Editing a nanobody against a DUF3088 protein

The surface this nanobody covered on its target, a DUF3088 domain-containing protein from Corallococcus exercitus, was made mostly of loops, with helix and strand at the edges. It mixed arginines and acidic residues with exposed tyrosines and a glycine-rich stretch. All structures and binding effects described here were inferred by computation, not observed.

Target sequence: MDTDILFLLKPDFQDAGDEARYFCPSCAYVEGVLGFYPRLRDVVQVRYVDYARPRPAIVELLGEGNQGCPVLVLAPHSRTNKPEWVREHGAHRFITDKVAISQYLAEQHGVGIPH

Starting nanobody: QVQLQESGGGLVQAGGSLRLSCAASERSISDYPRGWFRQGPGKEREFAAAIRWTLRKTYYADSVKGRFTISRDNDKNTVYLQMNSLKPDDTAVYYCAADPDADSGGIRRAGYWQYWGQGTQVTVSS

Numbering runs sequentially along each chain, without an antibody scheme. Each mutant was compared with the reference, the best design up to that point.

The first mutant combined R52->K in CDR2 with Q114->L in CDR3. R52 had hydrogen-bonded to target Y51, while Q114 lay against target T96 and made a backbone hydrogen bond to R87. Predicted binding was enhanced, and this became the reference. K52 kept the bond to Y51 and added a salt bridge to target D15, and L114 settled against target N66 and T96. Either edit could have been responsible.

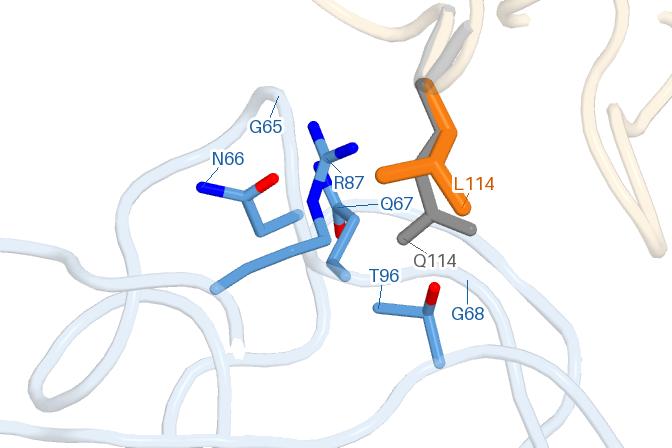
Q114->L near target N66, R87 and T96, with the old side chain in gray, the new one in orange and target residues in blue. Here and below, any dashes link polar atoms that lie close in one sampled model; the text counts only contacts that most of the models share.

A102->I changed a CDR3 alanine that only grazed target Y51 and R53. The target was predicted to find this mutant a tighter partner, and the edit was carried forward. I102 packed against R53, and the binder's D103 gained a hydrogen bond to that arginine's backbone. The larger side chain probably made use of the arginine's greasy stem.

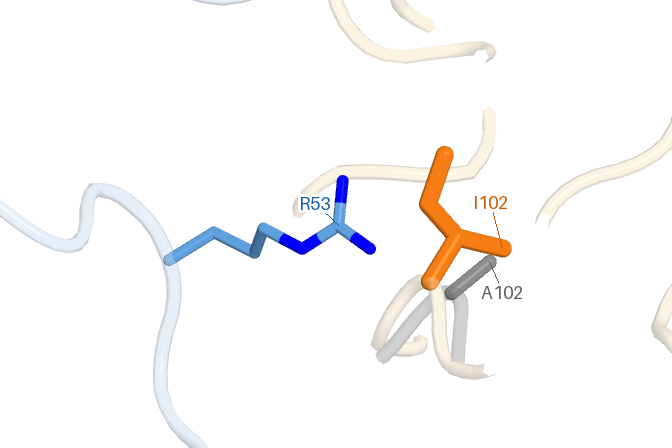
A102->I beside target R53.

G111->F put a ring on a CDR3 glycine whose backbone hydrogen-bonded to that of target G65. The computed effect was unfavorable. The backbone bond survived and F111 leaned on target E64, but the binder's R109 lost its salt bridge to E64. The ring may have crowded this spot, or the loop may have needed glycine's flexibility.

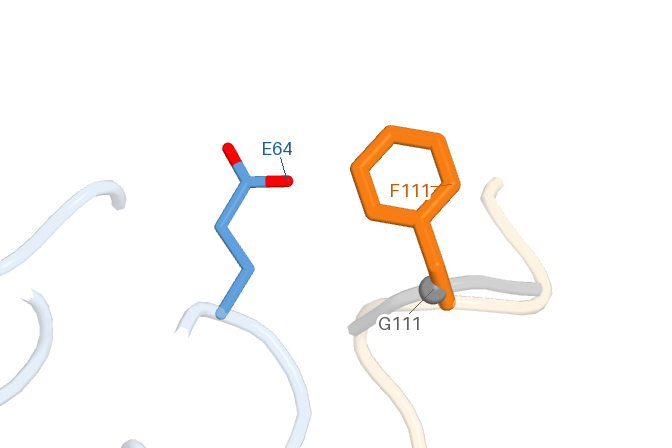
G111->F beside target E64.

S28->N in CDR1 came with L114->I. S28 had hydrogen-bonded to target D97 and, through its backbone, to K98; L114 touched target N66 and T96 and made a backbone bond to R87. Together the edits weakened predicted binding. N28 kept both hydrogen bonds, whereas I114 packed against the same neighbors and R87 but lost the backbone bond. Neither edit could be singled out.

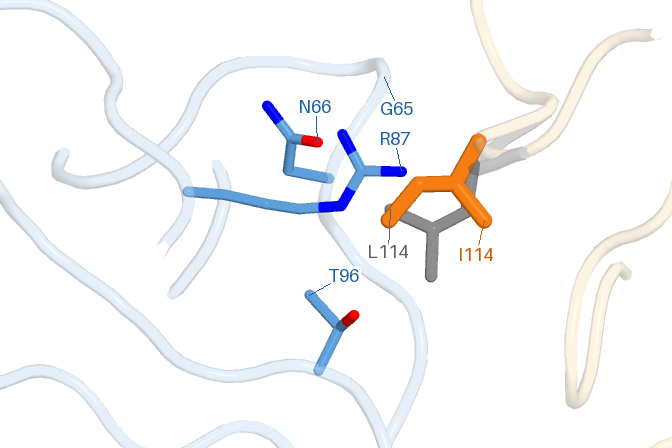
L114->I among target G65, N66, R87 and T96.

Y115->F removed the hydroxyl from a CDR3 tyrosine that hydrogen-bonded to target T96. Modelled binding was diminished. F115 only brushed target R87 and T96, and the binder's L114 lost its backbone bond to R87. The tyrosine probably helped hold this end of the loop in place.

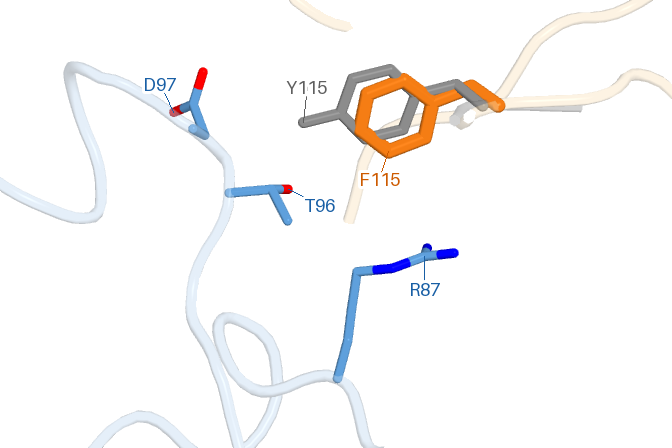
Y115->F near target R87, T96 and D97.

R109->W replaced the CDR3 arginine that formed a salt bridge with target E64. The target was expected to find this an essentially unchanged partner, so the reference stayed. W109 hydrogen-bonded to E64 instead. A neutral donor apparently sufficed, which suggested that the lost salt bridge was not the whole story with G111->F.

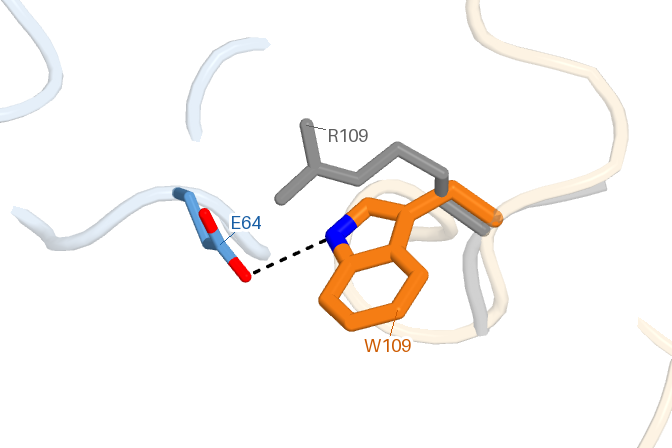
R109->W beside target E64.

K57->L altered a CDR2 lysine that hardly reached target A16. The predicted effect was about neutral, and the edit was not kept. Leucine made equally little contact, so the position was probably too peripheral to matter much.

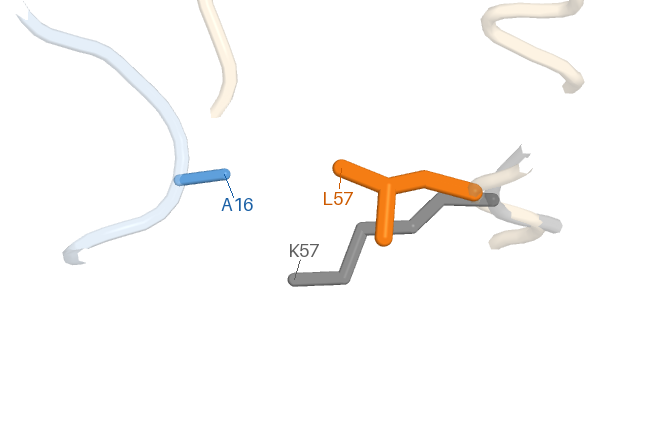
K57->L near target A16.

Y32->F in CDR1 was paired with L114->A. Y32 had only skimmed target S26 and D97, while L114 rested on target N66 and T96 with its backbone bonded to R87. The pair left computed binding about the same and was set aside. F32 had no lasting contact, A114 made only faint ones, and the binder's S28 lost its bond to target K98. Unless the edits offset each other, the leucine contributed little, hinting that K52 mattered more in the first mutant.

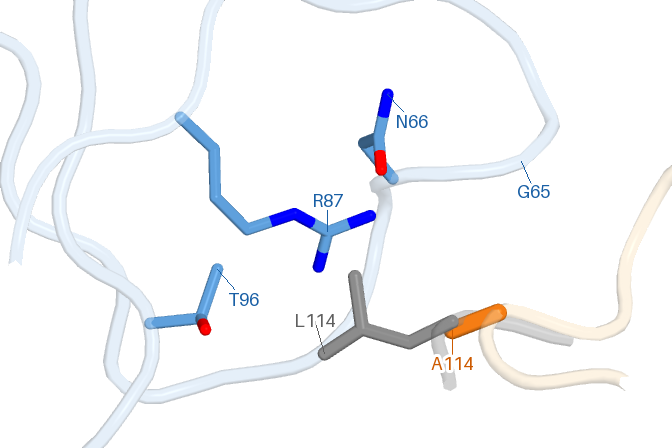
L114->A near target G65, N66, R87 and T96.

L55->W in CDR2 was examined with D101->W in CDR3. L55 had rested on target Y22. D101 formed salt bridges with target R53 and R55, hydrogen-bonded to the backbone of C69 and touched L9. Predicted binding was greatly diminished. W55 still lay on Y22, but W101 gave up the salt bridges and moved toward target C24, P25 and S26. The lost charge was the likely culprit, though this pair could not prove it.

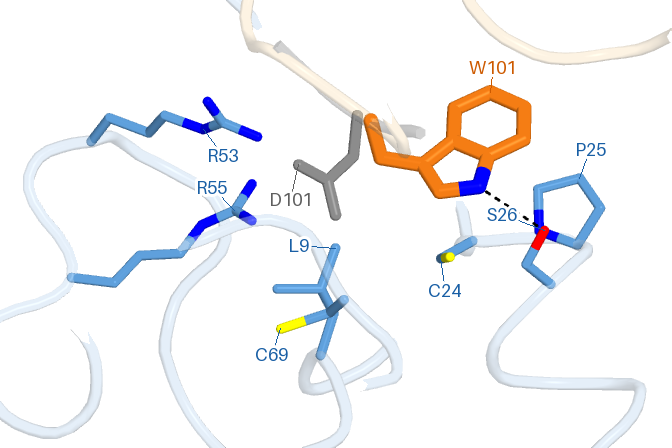
D101->W among target L9, C24, P25, S26, R53, R55 and C69.

D101->Y changed the same arginine-pairing aspartate on its own. The target was predicted to find this a far looser partner. Y101 packed against target L9, C24 and P25, but the salt bridges and the bond to C69 were gone. Extra packing apparently could not replace a compact negative charge between two arginines.

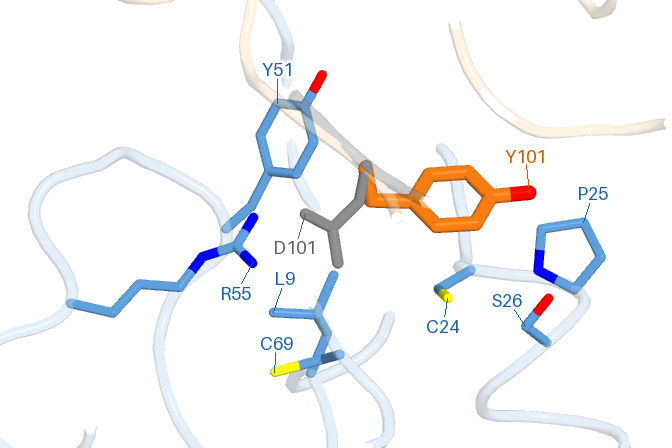
D101->Y among target L9, C24, P25, Y51, R55 and C69.

P100->T replaced a CDR3 proline that sat against target G68 and C69. The modelled effect was unfavorable. T100 hydrogen-bonded to the backbone of C69 but lost the packing. Proline's snug fit, and perhaps its stiffness just before the binder's D101, seemed worth more than the new bond.

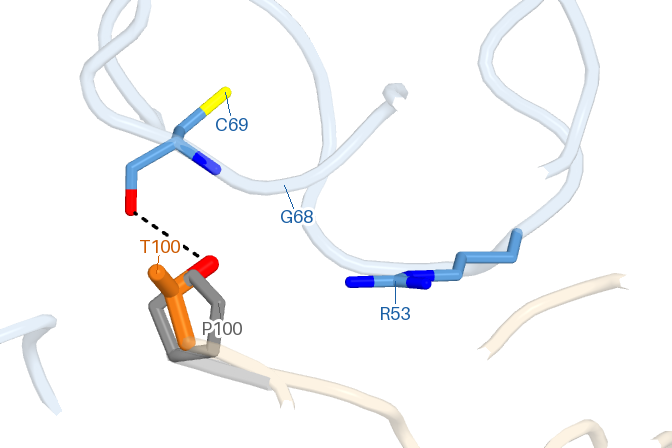
P100->T near target R53, G68 and C69.

Y112->G and W113->S removed neighboring rings from CDR3. Y112 had packed against target R53 and E64 and made a backbone hydrogen bond to R53, whereas W113 barely met target G65. The edits sharply weakened predicted binding. No reliable bound arrangement emerged, so new contacts could not be read. Losing the tyrosine's packing was a plausible cause, but the tryptophan may also have supported the loop.

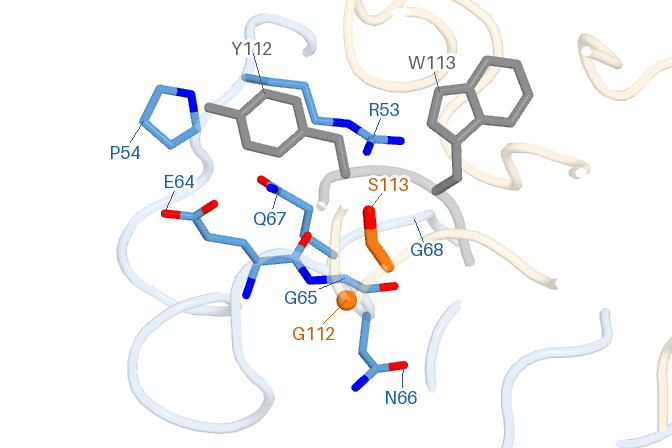
Y112->G and W113->S laid onto the earlier design's pose, near target R53, P54, E64 and G65.

D101->P put a proline in place of the aspartate that bridged target R53 and R55. Computed binding was severely diminished, and the binder could not be placed with confidence. Like the aromatic replacements, proline lacked the negative charge, and it may also have distorted the loop.

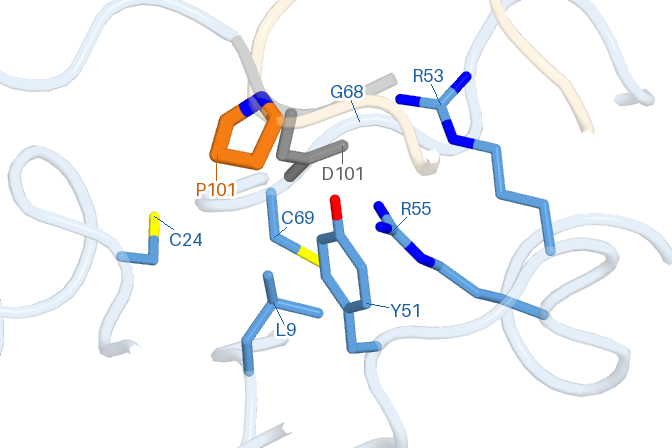
D101->P near target L9, Y51, R53, R55 and C69.

D103->P replaced a CDR3 aspartate that lay against target Y51 and R53 and hydrogen-bonded to the R53 backbone. The target was predicted to find this a tighter partner, and it became the reference. P103 lost that bond but kept the packing, and the binder's D101 gained a backbone bond to Y51. Proline may have steadied the loop, and it removed a negative charge that had sat near target D15 in the starting design.

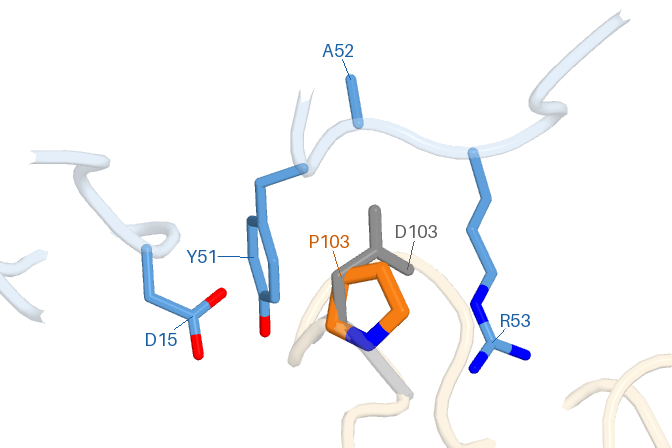
D103->P among target D15, Y51, A52 and R53.

Y115->R swapped the tyrosine bonded to target T96 for a positively charged residue. The predicted effect was unfavorable, and the reference stood. R115 still hydrogen-bonded to T96, but it came close to target R87, where repulsion was likely. Together with Y115->F, this suggested that neither a ring nor a hydrogen bond alone was enough.

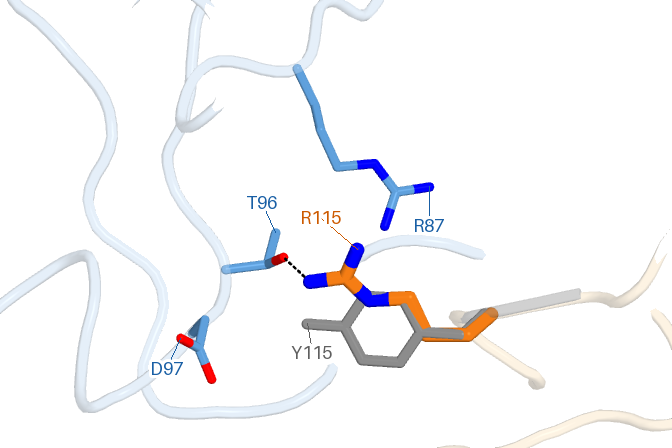
Y115->R near target R87, T96 and D97.

The best design overall carried R52->K, A102->I, D103->P and Q114->L. It was predicted to bind far better than the starting nanobody, with a confidently modelled interface.

Final nanobody: QVQLQESGGGLVQAGGSLRLSCAASERSISDYPRGWFRQGPGKEREFAAAIKWTLRKTYYADSVKGRFTISRDNDKNTVYLQMNSLKPDDTAVYYCAADPDIPSGGIRRAGYWLYWGQGTQVTVSS

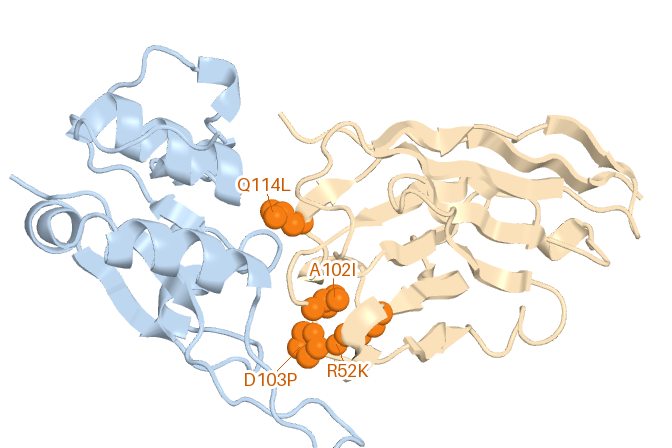
The final complex, with the target in pale blue, the binder in pale orange and the side chains that differ from the start as orange spheres.

For this target, the predictions favored a CDR3 built around its arginines. Above all, they favored an aspartate at binder position 101 to pair with target R53 and R55. Around it they preferred nonpolar packing: proline at 100 against target G68, isoleucine at 102 against R53, and proline at 103 against Y51 and R53. Further along, they favored glycine at 111 beside target G65, the Y112 and W113 pair, and tyrosine at 115 to reach target T96. Lysine at binder position 52 probably helped by pairing with target D15, while positions 57 and 109 tolerated the replacements tried.

The edits to avoid, by these predictions, were those that traded the charge at binder position 101 for a ring, added bulk at 111, stripped both rings from 112 and 113, or placed a positive charge at 115 beside target R87.